The starting design was a 69-residue minibinder that lay with its helix across a DUF4178 domain-containing protein from Pseudomonas.

Target sequence: MSSRHSPSPTRAVLDLQNARSLLGKRLSVLLHDQYYFNDEKNLGDIGSLEWRFGEGEVLSMYLLSDGERVGADLLPSDTPASFEIEPNVTCSWKRENLLAGLSATHLENTKICAVEGVLDSFNGQEPWLAGFRVTFETGDLLIYLNQGDDAVVLINALPPVSIGLETRFVTSI

Starting binder: MRRRRRTARPTATIEDNHLIVDATVTDDDGDTTELHFVVVTDADKDDVARVAALSLPSIVRRLRYEDDD

A model of the two together, with the target as the first chain:
Amino acid sequence: MSSRHSPSPTRAVLDLQNARSLLGKRLSVLLHDQYYFNDEKNLGDIGSLEWRFGEGEVLSMYLLSDGERVGADLLPSDTPASFEIEPNVTCSWKRENLLAGLSATHLENTKICAVEGVLDSFNGQEPWLAGFRVTFETGDLLIYLNQGDDAVVLINALPPVSIGLETRFVTSI
Amino acid sequence: MRRRRRTARPTATIEDNHLIVDATVTDDDGDTTELHFVVVTDADKDDVARVAALSLPSIVRRLRYEDDD
């Protein structure tokens, strides 16, 4: 769907605008909601992100329920409550330091110099906001990406390449 | 300006080969909606929990992070 006369900004426009609030800010800590099944960490889905700066400022990033897009807003991440679905069978989320888990704590206390939307398009179809790419003053890149309804983070790496998939990095939509 | 998040307090149980998720979801206008999800599986009862592990992150996102424009 493509419309030049949409009456209001699309969800993706607003999400990218929110994510770009990171520009110029110095990262204090980057937290994420790590999913566990019966105390076993699920490495394929790193959950939602909470970027923290200064005194109480936050930016959350998360996957949208369509299995393809990401979103962002200025509210704190709200870690899901644990479920006990049968006796002794628990699904839980724990808030953890993402950069520590990725051996990338050198990015703490650094400034963010660029924030871009990751726009994917398949076979020329309408593009979707699949992720955010964040550039730090160190030159490092972090991509938060919806990859097949799994939340992944890539440090200094490009999204996977697939036949028919085109990826662009944009500052506005 | 409407928020894109909802407050949810879900519960989940397994009955036979089904994962049942119930939630009361409150939007930022204070309106509540009751949601009922059923994931049907062909797995036996011992495997339903493993199947539930695959589905719950997506179900929780659906309860909290709307995708409509």
């Amino acid at each position: 769907m493509s419309s030049r006369h949409s009456p209001s900004p699309t969800r993706a426009v607003l999400d990218l605008q929110n994510a770009r609030s990171l520009l110029g800010k110095r990262l204090s800590v980057l937290l994420h909601d790590q999913y566990y099944f019966n105390d076993e960490k699920n490495l394929g889905d790193i959950g939602s992100l909470e970027w923290r700066f200064g005194e109480g400022e936050v930016l959350s990033m998360y996957l949208l329920s369509d299995g393809e897009r990401v979103g962002a807003d200025l509210l704190p991440s709200d870690t899901p409550a644990s479920f006990e679905i049968e006796p002794n069978v628990t699904c839980s989320w724990k808030r953890e330091n993402l950069l520590a888990g990725l051996s990338a704590t050198h990015l703490e206390n650094t400034k963010i110099c660029a924030v871009e939307g990751v726009l994917d398009s398949f076979n020329g179809q309408e593009p979707w906001l699949a992720g955010f790419r964040v550039t730090f003053e160190t030159g490092d890149l972090l991509i938060y990406l919806n990859q097949g309804d799994d939340a992944v983070v890539l440090i200094n790496a490009l999204p996977p390449v697939s036949i028919g998939l085109e990826t662009r990095f944009v500052t506005s939509i | 300006m409407r928020r894109r998040r909802r407050t949810a307090r879900p519960t989940a149980t397994i009955e036979d080969n089904h994962l049942i998720v119930d939630a009361t979801v409150t939007d930022d206008d204070g309106d509540t909606t009751e949601l009922h999800f059923v994931v049907v599986t062909d797995a036996d009862k011992d495997d339903v929990a493993r199947v539930a592990a695959l589905s719950l992150p997506s179900i929780v996102r659906r309860l909290r992070y709307e995708d409509d424009d």

All structures and outcomes below were computed, and none was confirmed by experiment.

On the binder's helix, A53, L56, P57 and V60 covered a hydrophobic patch formed by target Y35, F37, P80, F83, C91 and W93. Binder R61 made salt bridges with target D45 and D149, and R64 made one with target D78. A binder strand ran beside target F83 and I85, and both tails reached the surface, with R5 pairing with target D73. Below, residues belong to the binder unless marked as the target's.

Round 1 tried P57->V, and predicted affinity fell sharply. The helix proline had rested against target Y35, whereas the valine variant could not be placed reliably. Proline rings often stack well on aromatic rings, a fit that branched valine may not have reproduced. The starting design remained the baseline.

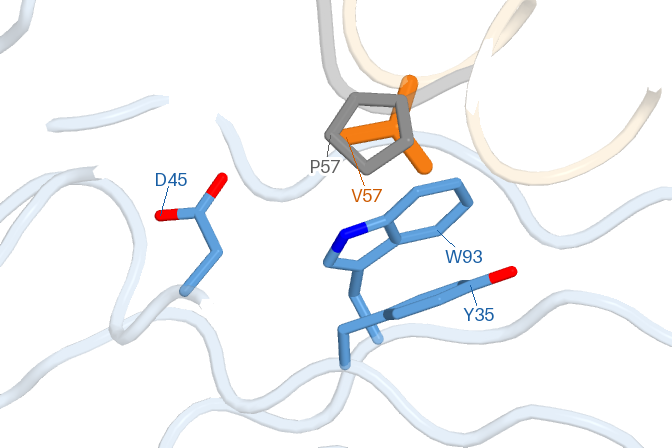
P57->V beside target Y35, D45 and W93, with the old side chain gray, the new one orange and target residues blue. Throughout, dashed lines are the polar contacts of just the one model drawn; the discussion ignores those that don't recur across predictions.

In round 2, L19->F left predicted affinity about level. The strand leucine had no consistent partner, while phenylalanine reached target I85. An added hydrophobic contact was evidently not enough, and leucine stayed.

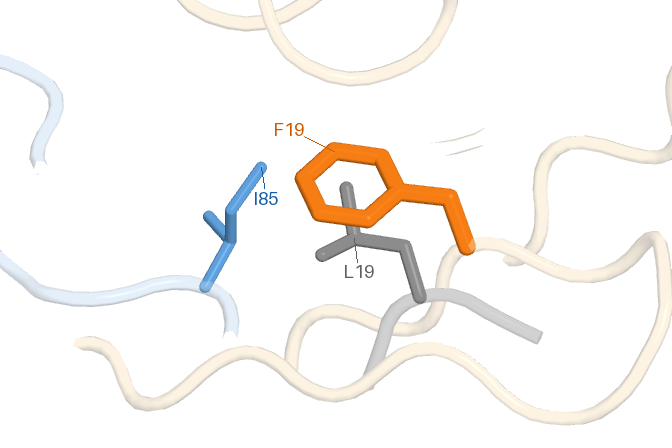
L19->F next to target I85.

With R62->Y in round 3, the design was about as likely to bind, by the model. Both side chains leaned from the helix onto target S65, suggesting that the positive charge mattered little. The mutation was dropped.

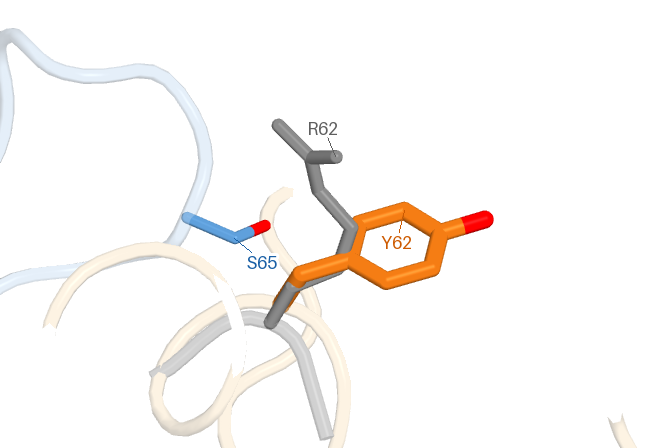
R62->Y beside target S65.

Round 4 introduced R3->W, and predicted affinity hardly moved. This N-terminal loop position traded contact with target L75 for target R11, L14 and D73. The exchange may have been an even one, and the baseline stood.

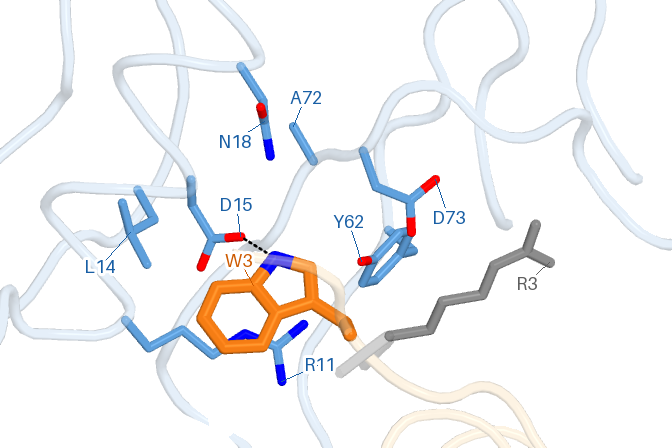
R3->W among target residues including R11, L14 and D73.

In round 5, D67->A raised predicted affinity. The aspartate, in the C-terminal loop, had sat close to target D66, so removing its charge plausibly eased repulsion. Alanine nestled against target L64 and D66, and its backbone hydrogen-bonded to target S65 instead of target R69. Elsewhere, Y65 gained a backbone hydrogen bond with target S65, and R50 a salt bridge with target E40. This became the baseline.

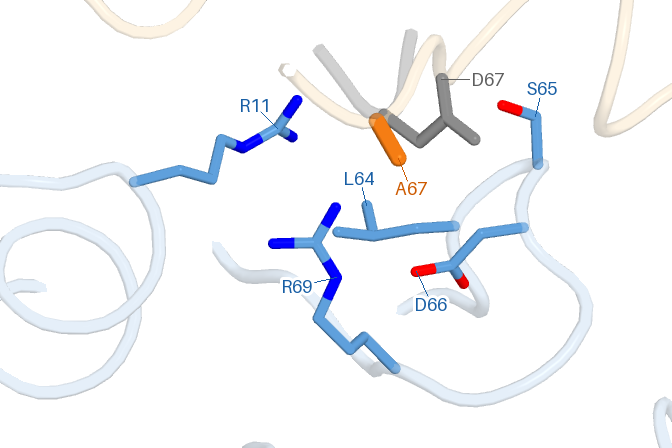
D67->A with target L64, S65, D66 and R69.

Round 6 combined T11->L + I14->F + Y65->L, making the design far less likely to bind, by the model. On the strand, T11 had grazed target F83, and I14 had contacted target I85 and E86, pairing backbones with the former. In the tail, Y65 had lain against target Y62 and L64. The variant found no dependable placement and was discarded, though no single mutation could be blamed.

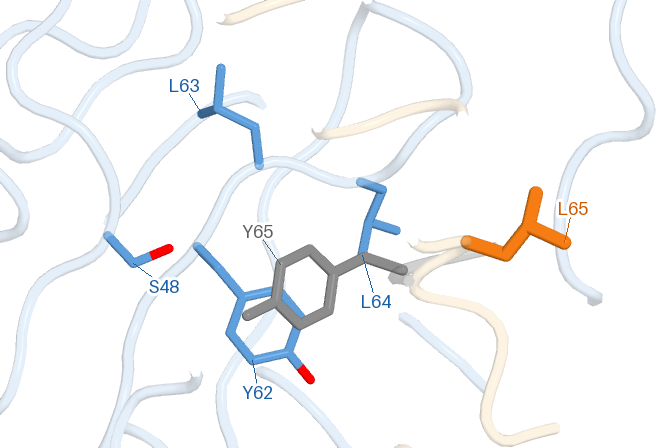
Y65->L near target S48, Y62, L63 and L64.

After A49->H in round 7, predicted affinity was essentially unchanged. The helix alanine had only skimmed the surface, while histidine met target F37 and V89 and hydrogen-bonded to target E86. Contacts lost by P10, I14 and R50 may have offset these gains. Alanine was retained.

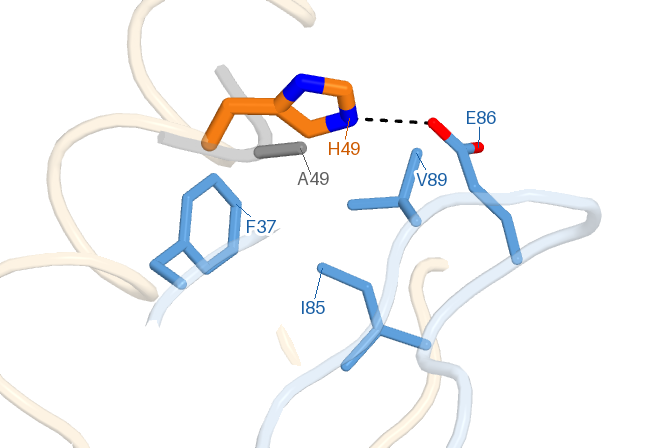
A49->H facing target F37, I85, E86 and V89.

Round 8 tested P57->E, and predicted affinity fell steeply. As with valine, no trustworthy arrangement emerged, and the mutation was rejected. That both a hydrophobic and a charged replacement fared badly suggested a need for proline itself, either for its fit against target Y35 or for the way it shaped the helix.

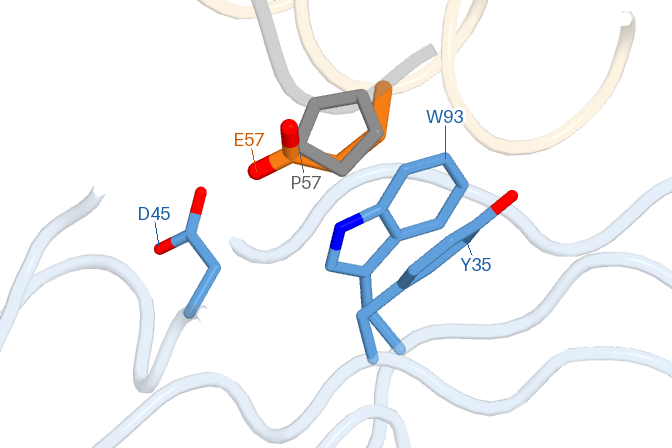
P57->E with target Y35, D45 and W93.

Round 9 brought A53->R, which the model made less likely to bind. Arginine still touched target F37, but the backbone hydrogen bond to target Y35 disappeared, and R50 lost target F37 and E40. A long side chain probably kept this part of the helix from seating closely. The baseline was unchanged.

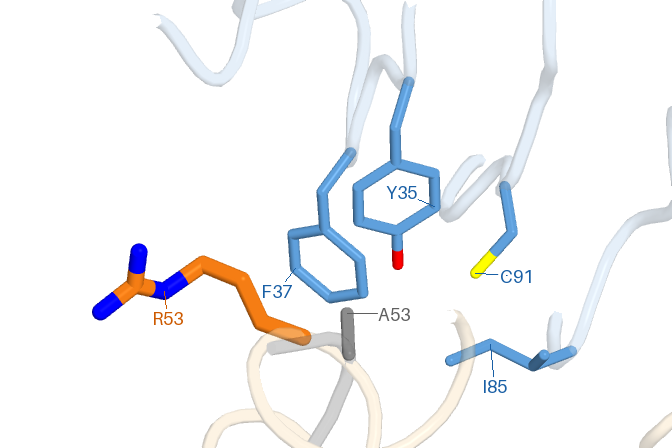
A53->R among target Y35, F37, I85 and C91.

With V60->M in round 10, predicted affinity rose. Both residues sat against target P80, F83 and W93, so no new partner accounted for the gain. The longer, flexible methionine may have filled that hydrophobic site better, and it was carried forward.

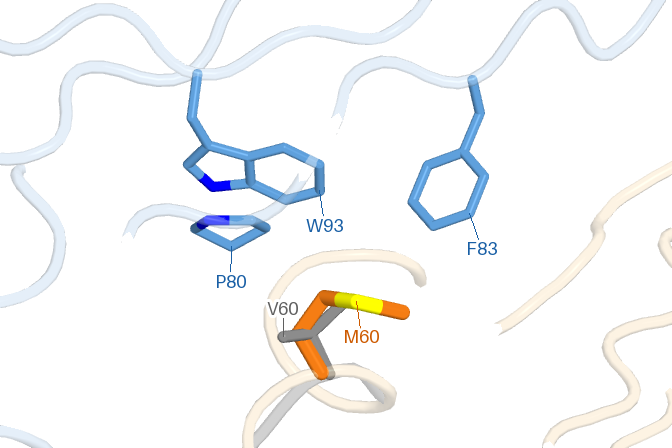
V60->M against target P80, F83 and W93.

Round 11 made T13->R, and the design became more likely to bind, by the model. This strand position merely brushed target I85 before and after, so the contacts did not explain the result. R13 joined the baseline.

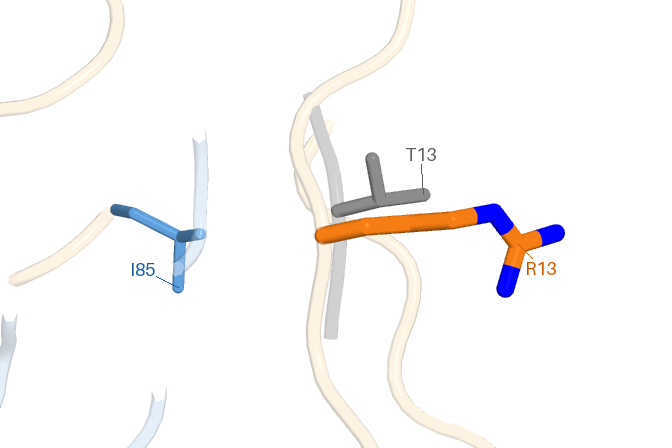
T13->R near target I85.

In round 12, R2->Q + P10->V + A53->G raised predicted affinity. Q2 reached target L14 from a previously unengaged loop position, while V10 touched target F83 more lightly than proline had. G53 gave up target F37 but kept the backbone hydrogen bond to target Y35. Elsewhere, L56 gained target Y35 and F83, and R9 paired with target D78, although A49, R50 and M60 lost contacts. Glycine may have let the helix settle closer, but its share was not isolated. All three mutations were kept.

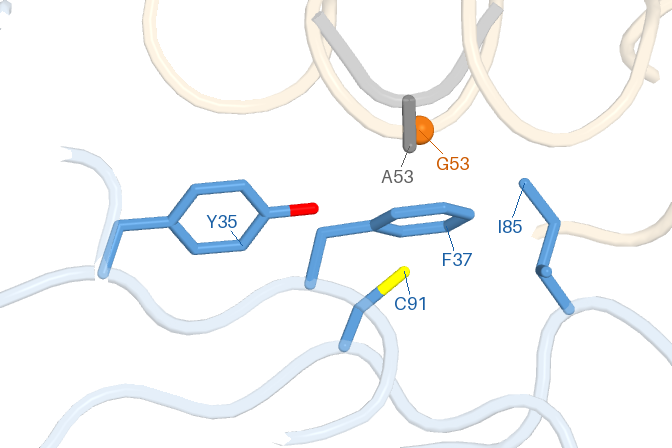
A53->G beside target Y35, F37, I85 and C91.

Round 13 joined V10->I + T41->L + A67->D, and predicted affinity stayed about the same. I10 made fuller contact with target F83, and loop position 41 remained unengaged. D67 hydrogen-bonded to target S65 but again put negative charge near target D66, while I14 lost its backbone pairing and M60 lost target W93. Given round 5, opposing effects may have cancelled. The set was not adopted.

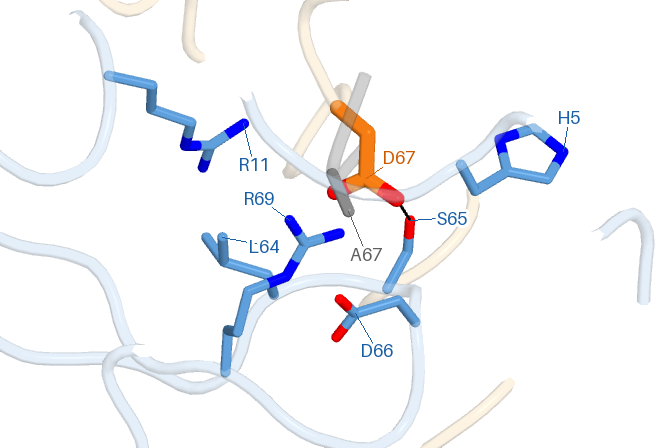
A67->D with target L64, S65, D66 and R69.

K45->P, in round 14, left the design about as likely to bind, by the model. Neither residue at this helix position held a lasting contact, and the salt bridge from R9 to target D78 vanished at no evident cost. Lysine stayed.

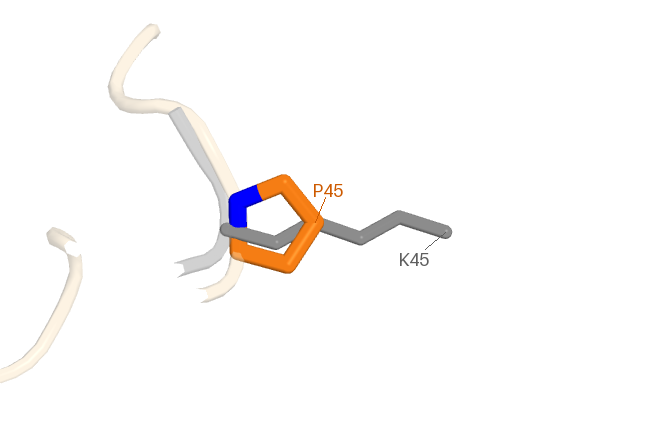
K45->P, with no target residue close enough to draw.

Round 15 applied R5->K + A8->Q + R13->L, and predicted affinity fell a long way. Besides its salt bridge with target D73, R5 had hydrogen-bonded to target S60 and the backbone of target L75 and P76. Lysine kept the charge but none of these contacts. On the strand, position 8 lost a faint touch on target D78, and position 13 still grazed target I85. L56 also parted from target Y35 and W93. Losing the branched hydrogen-bonding head of R5 was a plausible cause, but the mutations were not separated, and position 13 had mattered before. All were rejected.

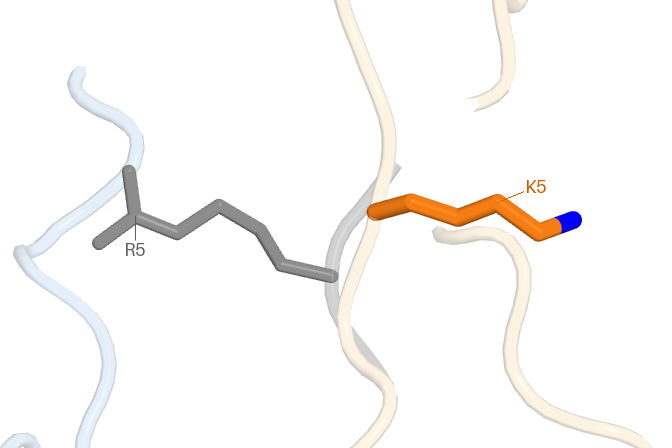
R5->K, with the old binder laid onto the new pose and no target residue near enough to draw.

In round 16, E66->P made little difference to predicted affinity. This loop position hydrogen-bonded to target R11 through its backbone in both versions, which probably made the side chain dispensable. The baseline kept glutamate.

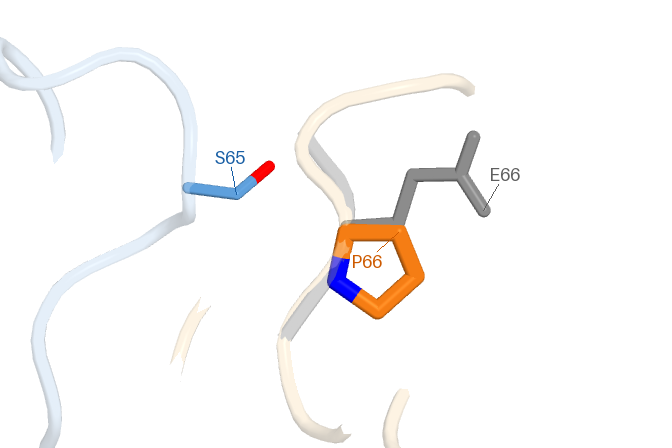
E66->P next to target S65.

The best design was the one from round 12, carrying R2->Q + P10->V + T13->R + A53->G + V60->M + D67->A. Its predicted affinity was far above that of the start, and its interface was modelled with confidence.

Final binder: MQRRRRTARVTARIEDNHLIVDATVTDDDGDTTELHFVVVTDADKDDVARVAGLSLPSIMRRLRYEADD

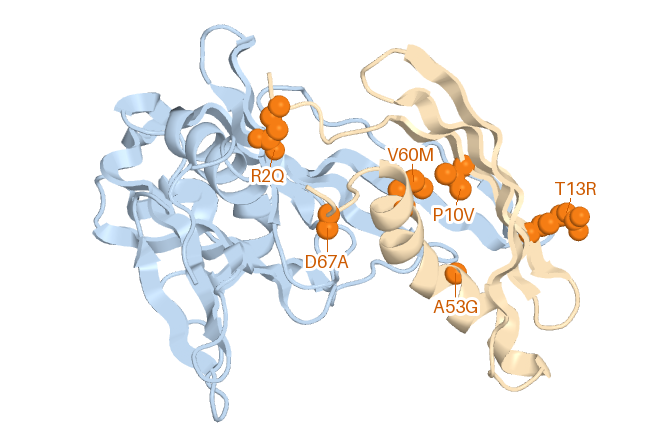
The whole final complex, with the target pale blue, the binder pale orange and side chains that differ from the start as orange spheres.

Overall, the predictions favored a helix seated closely on the target's aromatic patch: proline at 57 against target Y35, leucine at 56 among target Y35, F83, C91 and W93, methionine at 60 against target P80 and W93, and a small residue at 53. Around this core, the favored designs kept arginines facing acidic groups, with R5 at target D73, R61 at target D45 and D149, and R64 at target D78, though none was tested alone. They also kept I14 paired with target I85 and aromatic Y65 on target Y62 and L64. Small, neutral alanine was preferred at 67, and arginine at 13 for reasons that remained unclear.

The predictions argued against replacing P57, putting bulk at 53 or, less firmly, disturbing R5 or placing negative charge beside target D66. Larger aromatic side chains at 3, 19 and 49 made new contacts without raising predicted affinity, so the model seemed to favor close fit over extra contact.